Side-chain swaps in a minibinder against an ArnR1-like winged helix-turn-helix protein

The binder covered a surface formed mainly by the target's N-terminal tail, the helix following it and a helical stretch near the C-terminus, where hydrophobic side chains lay among charged ones. The target was an ArnR1-like winged helix-turn-helix domain-containing protein from unclassified Candidatus Bathyarchaeota, and the sequence used may represent a single domain. The binder had 64 residues, arranged as two helices joined by a loop. All structures and binding outcomes here were predicted, not measured.

Target sequence: MSARRSKYQTSMQILRTIKEGRSSLVDIIESSYLNQKKAKEVIDQLVSQGFLEQDYNERGQLADSYGVTKKGDKTLSEFEKVEALLKEHAPEMLQTQQS

Starting binder sequence: MSKEIKKIKAAALDLKIARFKVSQFIKKDDDDEDDENDKKFLEILDYAIEEAEKLLKELKKKKQ

Folding the sequences together gives this model.
């Protein structure tokens, strides 16, 4: 279980999870290794910042699933570039963060 | 000659831009329990920037 993530890393990993098709709250909780309360807090913050949007069900009500916005896609792409640069220039530091 | 130097210079710049953007993302009210992990991630970015700048300095030295 990933115990030493920054809020930035956690947030970007959630964006990646949703973009990969695991977009329900349950999927996000299971794949992110967060408890339900923490996962909802992170998701709500990402929605409020414009990185995520909440889906609507067939009855026009808010569903417990999410999509990545264009802003979210751009930010996630930047994060993936950062990951590549860190792997190249500071791989030993990444190892100390991941246990 | 400058192909390697330009590549490393661009990497250092990209890391500095990333460091700024990450700091803005992290910068919140202090109700965030992840402050220590956030500081550590910024330190990792700083380390990577320093390593890229060291490499750039060494490449310019060998050119002379």
């Amino acid at each position: 279980m990933s115990a030493r993530r920054s809020k930035y890393q956690t947030s970007m990993q959630i964006l990646r999870t949703i973009k990969e098709g695991r977009s329900s709250l349950v999927d996000i909780i299971e794949s992110s290794y967060l408890n339900q309360k923490k996962a909802k807090e992170v998701i709500d913050q990402l929605v409020s910042q414009g990185f995520l949007e909440q889906d609507y069900n067939e009855r026009g009500q808010l569903a417990d699933s999410y999509g990545v916005t264009k802003k979210g896609d751009k930010t996630l792409s930047e994060f993936e570039k950062v990951e590549a640069l860190l792997k190249e220039h500071a791989p030993e530091m990444l190892q100390t963060q991941q246990s | 000659m400058s192909k390697e130097i330009k590549k490393i210079k661009a990497a250092a710049l990209d890391l500095k831009i990333a460091r700024f953007k990450v700091s803005q993302f992290i910068k919140k009210d202090d109700d965030d329990e992840d402050d220590e992990n956030d500081k550590k991630f910024l330190e990792i970015l700083d380390y990577a920037i320093e390593e890229a700048e060291k490499l750039l300095k060494e490449l310019k030295k060998k050119k002379q």

Each design was made from, and compared with, the best one up to that point, called the working design. Residues belong to the binder unless marked as the target's.

Design 1. Relative to the starting binder, F41N greatly weakened the predicted association with the target. F41, in the second helix, had rested against target S6, Y8, Q9 and L86, bridging the N-terminal and C-terminal parts of the surface. The variant could not be placed reliably, probably because a small polar amide could not fill the space of the aromatic ring. F41 was retained.

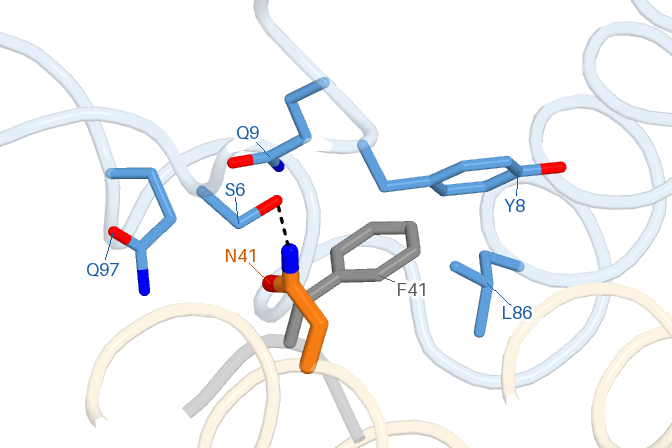
F41N near target S6, Y8, Q9 and L86, with the old side chain in gray, the new one in orange and target residues in blue. Dashes in these pictures mark polar contacts in a single prediction; the discussion ignores those that don't recur across predictions.

Design 2. For binding to the target, D14N was predicted to be strongly detrimental. D14, in the first helix, had only grazed target K81 and L85, and the variant had no dependable binding mode. Removing a negative charge near the lysine may have mattered, but such slight contacts did not explain so large an effect. The swap was dropped.

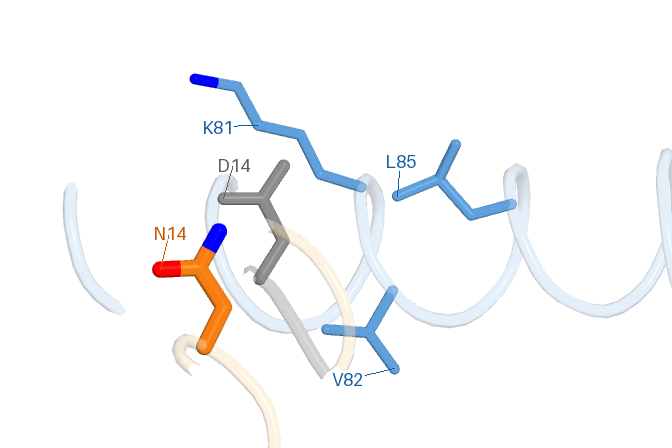
D14N beside target K81, V82 and L85.

Design 3. The predicted effect of I44E+L45Y was much weaker binding. Both second-helix residues had lain against target L86, with I44 also reaching target M93 and Q97. No convincing complex emerged. A carboxylate on this largely nonpolar patch or a bulky ring in place of leucine could have been responsible, and the two could not be separated. Neither swap was kept.

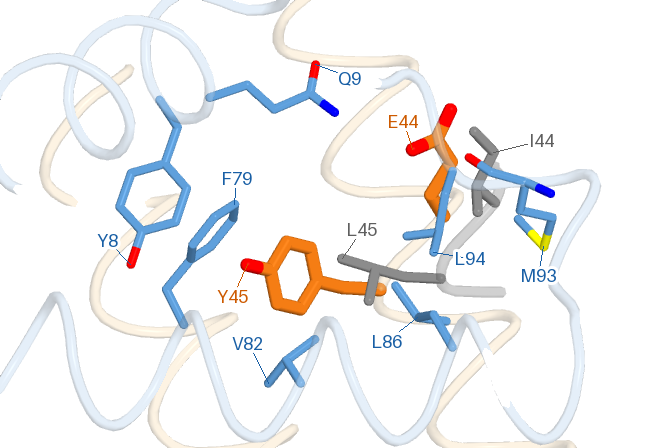
I44E+L45Y with nearby target residues, including Y8, V82, L86 and M93.

Design 4. Our model estimated that I26N boosted binding. I26, late in the first helix, had made no persistent contact, whereas N26 brushed target K7 and Y8. Elsewhere, K40 gained a hydrogen bond to target T96. A polar side chain may have suited this peripheral position better than an unused hydrophobic one, although the local contacts offered little explanation. This became the working design.

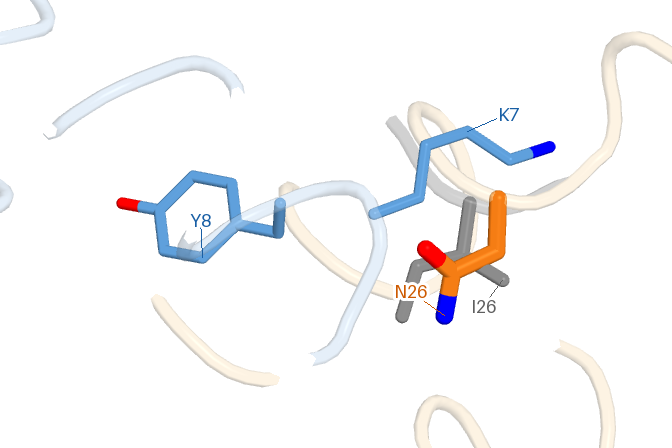
I26N beside target K7 and Y8.

Design 5. Relative to the working design, A48M sharply weakened the modelled association. A48, in the second helix, had lightly touched target L86, H89 and A90. With methionine, the binder's position became uncertain, suggesting that the gap between the helices had room for a methyl group but not a long side chain. Alanine stayed.

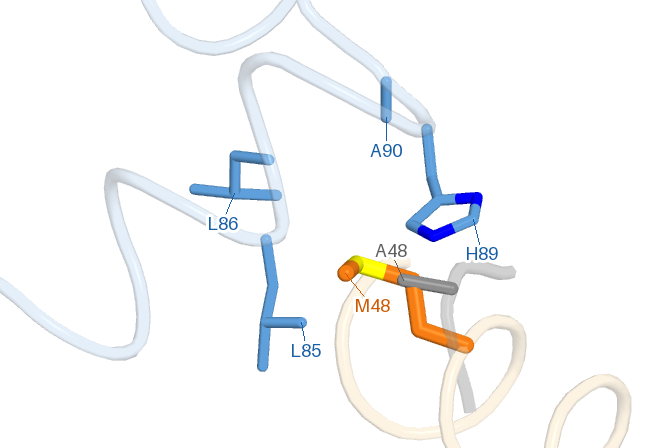
A48M facing target L85, L86, H89 and A90.

Design 6. F41G+L45Q was computed to be highly detrimental to binding. It removed the ring that had contacted target S6, Y8, Q9 and L86 and replaced the leucine on target L86 with a polar residue. No reliable arrangement was found. Glycine also tends to destabilize helices, and in light of design 1 the loss of F41 might have sufficed, so the share of L45Q remained unknown. Both were discarded.

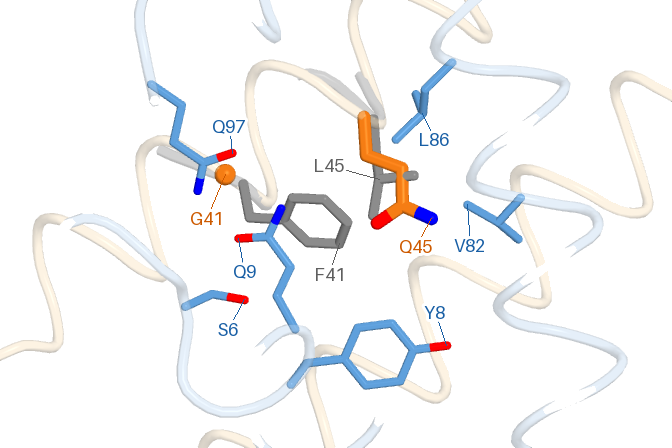
F41G+L45Q laid onto the earlier design's pose, near target S6, Y8, Q9, V82 and L86.

Design 7. L15Y was expected to make binding much weaker. L15, in the first helix, had formed a leucine-to-leucine contact with target L85, and the tyrosine variant was not docked with any certainty. The larger, rigid ring and its hydroxyl presumably fitted poorly against this aliphatic surface. L15 was retained.

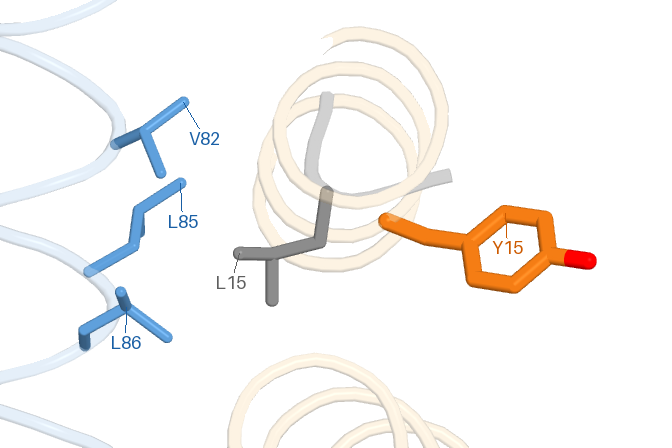
L15Y laid onto the earlier design's pose, beside target V82, L85 and L86.

Design 8. Our model estimated that A11V diminished binding substantially. Valine at this first-helix position still touched target L85, as alanine had, but the distant hydrogen bond from K40 to target T96 disappeared. Valine branches close to the backbone and is less favorable in a helix, which might have shifted the fit; the contacts alone did not account for the size of the loss. The swap was rejected.

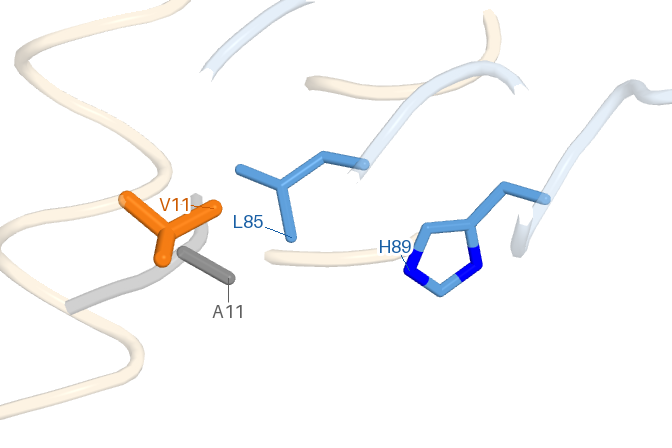
A11V beside target L85 and H89.

Design 9. Relative to the working design, A48Q greatly weakened the predicted association. The light contact of alanine with target L86, H89 and A90 gave way to a complex with no well-defined arrangement. Since polar glutamine fared as poorly as nonpolar methionine, size seemed the likelier limit at position 48. Alanine again stayed.

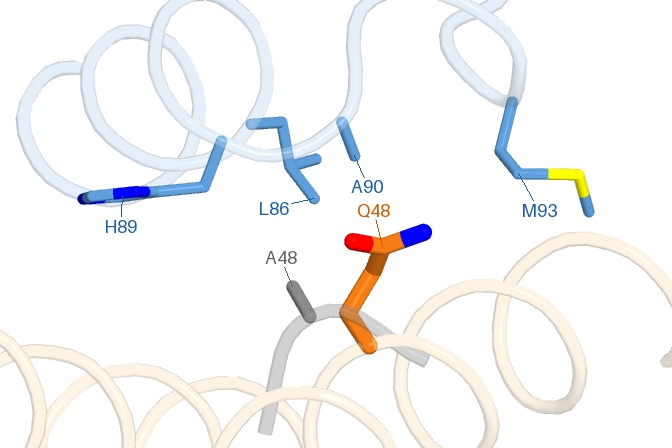
A48Q facing target L86, H89, A90 and M93.

Design 10. For binding to the target, D38E was predicted to be severely detrimental. D38, in the second helix, had lain against target K7 and formed a hydrogen bond with its backbone. Glutamate preserved the charge, yet the variant could not be positioned reliably. Its extra methylene probably carried the carboxylate past the spot required for that bond. The swap was not adopted.

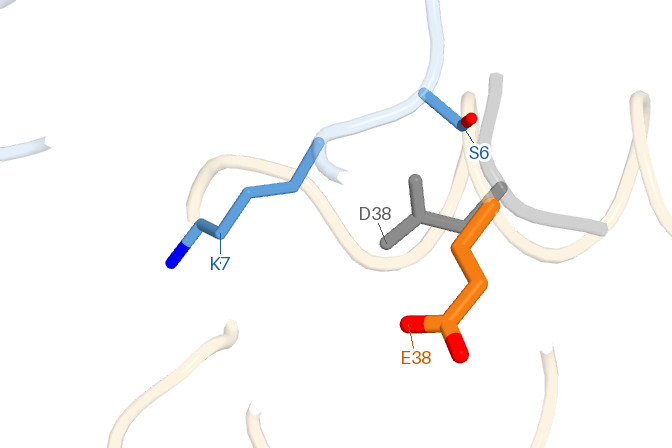
D38E beside target S6 and K7.

Design 11. The computed effect of D34F was stronger binding. D34, early in the second helix, had formed a salt bridge with target K38, while F34 had no lasting contact. Around it, N26 gained a hydrogen bond to target Q45, the E33 backbone bonded to target K7, and D38 met target S6. N37 lost its bond to the target R5 backbone, and F41 its contact with target Y8. The benefit therefore appeared to be indirect, through a resettling of the interface. D34F joined I26N in the working design.

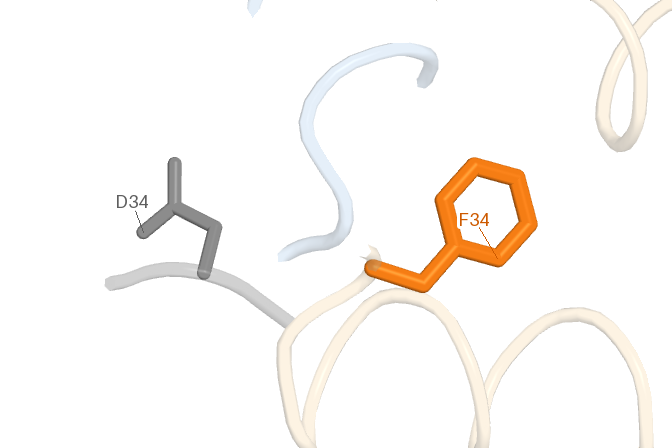
D34F with the old binder laid onto the new pose, where no target residue is close enough to be drawn.

Design 12. Our model estimated that D38R greatly diminished binding. D38 had by now been touching target S6 and holding target K7 through both a backbone hydrogen bond and a salt bridge. The arginine variant yielded no credible complex. Repulsion from the lysine was plausible, but the result with glutamate pointed to excess length as a shared cause. Arginine was not kept.

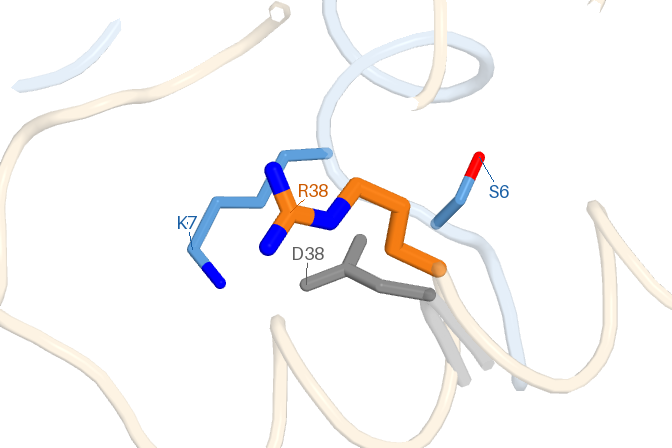
D38R laid onto the earlier design's pose, beside target S6 and K7.

Design 13. Relative to the working design, A18M left the predicted association essentially unaltered. A18, in the first helix, had contacted target V82; methionine reached target Y8, E78 and F79 as well, and N37 gained a hydrogen bond to the target A3 backbone. There was apparently room here, but the added contact may have been offset by the cost of ordering a flexible side chain. The working design kept A18.

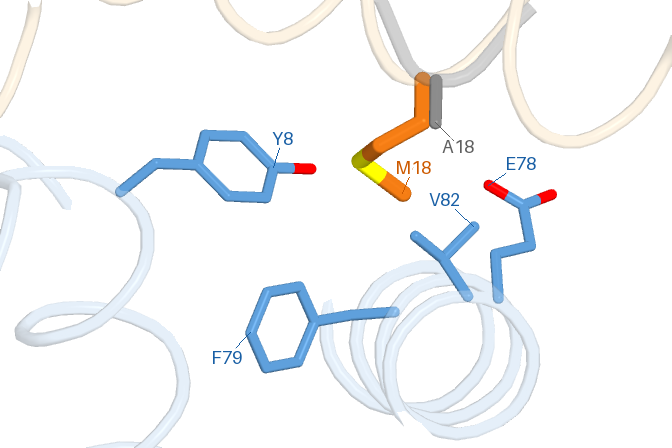
A18M among target Y8, E78, F79 and V82.

Design 14. For binding to the target, A11D+D38N was computed to be beneficial. D11 kept alanine's contact with target L85 and added a hydrogen bond to target H89, despite lying near the like-charged target E88. N38 preserved the bond to the target K7 backbone while giving up the salt bridge and the contact with target S6, which suggested that length mattered more than charge at this position. Elsewhere, binder K7 paired with target E88, and F25 met target Q45 and bonded to it through its own backbone. The bonds from N26 to target Q45 and from E33 to target K7 were lost, as was a contact between I44 and target L94. Neither swap could be credited alone, and both entered the working design.

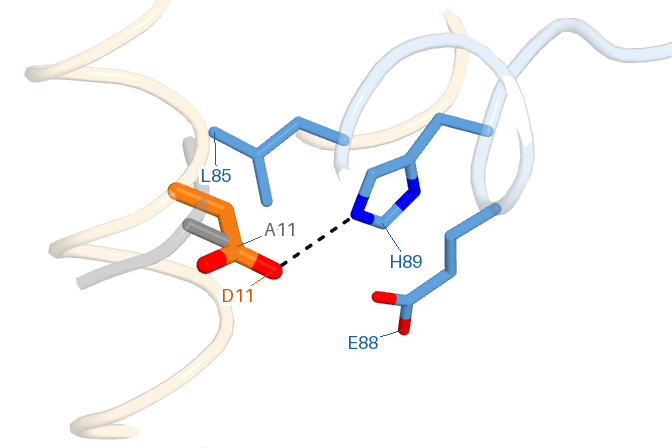
A11D beside target L85, E88 and H89.

Design 15. D29N was expected to make binding stronger. D29, in the loop, had not engaged the target consistently. N29 lay against target K7, bonded to it through its own backbone and formed a hydrogen bond with target Q49. D31 also gained packing and a salt bridge with target K7, and D11 settled against target H89, while A18 left target V82 and F25 left target Q45. A neutral amide, able to both donate and accept hydrogen bonds, may have helped this very acidic loop settle onto the target. The swap was carried forward.

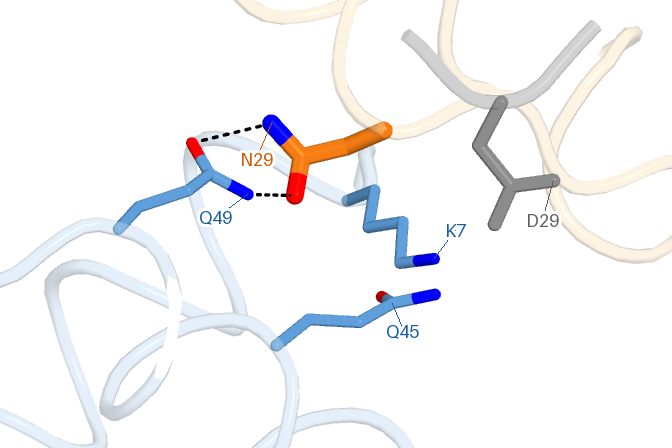
D29N with the old binder laid onto the new pose, near target K7, Q45 and Q49.

Design 16. Our model estimated that I44M did not appreciably change binding. Methionine maintained isoleucine's contacts with target L86 and M93 and extended to target L94 and Q97. The patch seemed to accept either hydrophobic shape, with no evident reward for the longer reach. The working design kept I44.

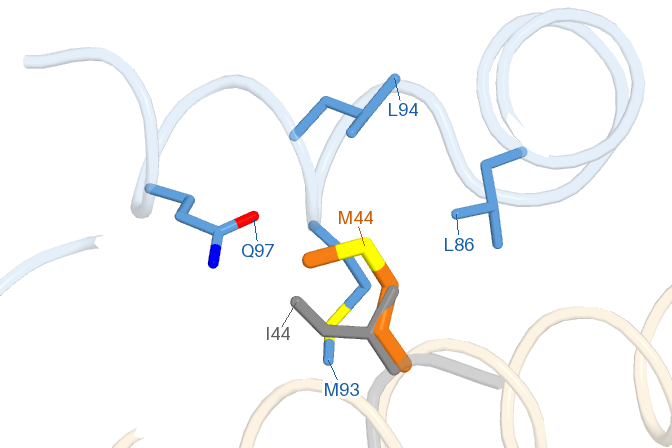
I44M against target L86, M93, L94 and Q97.

Design 17. Relative to the working design, N37L greatly weakened the modelled association. N37, in the second helix, had formed hydrogen bonds to the backbone of target A3 and R5 while resting against target R4 and R5. Leucine, whose side chain cannot make such bonds, contacted target Y8 instead, and N29 lost its hold on target K7 and Q49. The amide had probably secured the target's tail and helped align the binder's loop. N37 was retained.

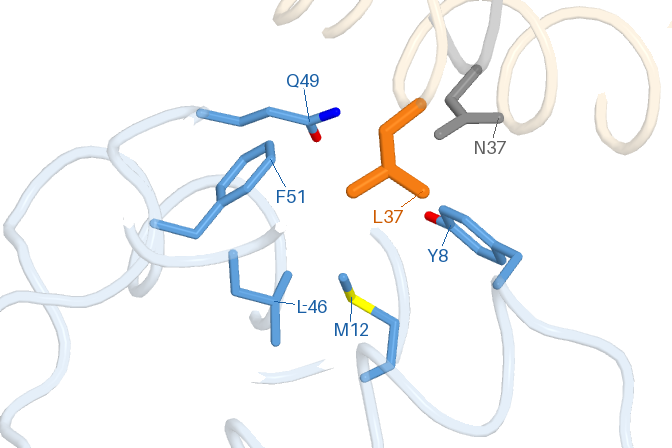
N37L with the old binder laid onto the new pose, near target Y8, M12, L46, Q49 and F51.

The best overall was design 15, carrying A11D+I26N+D29N+D34F+D38N. It was predicted to bind far better than the starting binder, with a confidently modelled interface in which F34 now lay against target M1, S6 and K7 and F41 again touched target Y8.

Final binder sequence: MSKEIKKIKADALDLKIARFKVSQFNKKNDDDEFDENNKKFLEILDYAIEEAEKLLKELKKKKQ

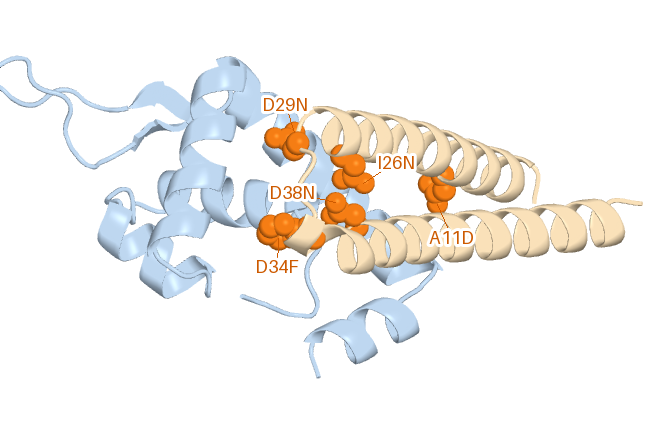
The whole final complex, with the target in pale blue, the binder in pale orange and side chains that differ from the start as orange spheres.

For this target, the predictions favored a closely fitted hydrophobic core: an aromatic F41 between target Y8 and L86, leucine at position 15 against target L85, isoleucine or methionine at 44 against target L86 and M93, and a small alanine at 48. L45 on target L86 and V22 and F25 on target Y8 completed this core, although none was tested alone. Along the target's N-terminal segment, the predictions favored short polar side chains that bond to its backbone, namely asparagine at 37 and aspartate or asparagine at 38. At the margins they favored N26, F34 and a loop N29 reaching target K7 and Q49, along with keeping D14. D11 beside target H89 was supported only in combination with N38.

The predictions argued against a small polar residue at 41, long side chains at 38 or 48, tyrosine at 15, valine at 11, leucine at 37 and the paired swaps that made the core more polar. Simply adding contact with methionine at 18 or 44 brought no predicted gain.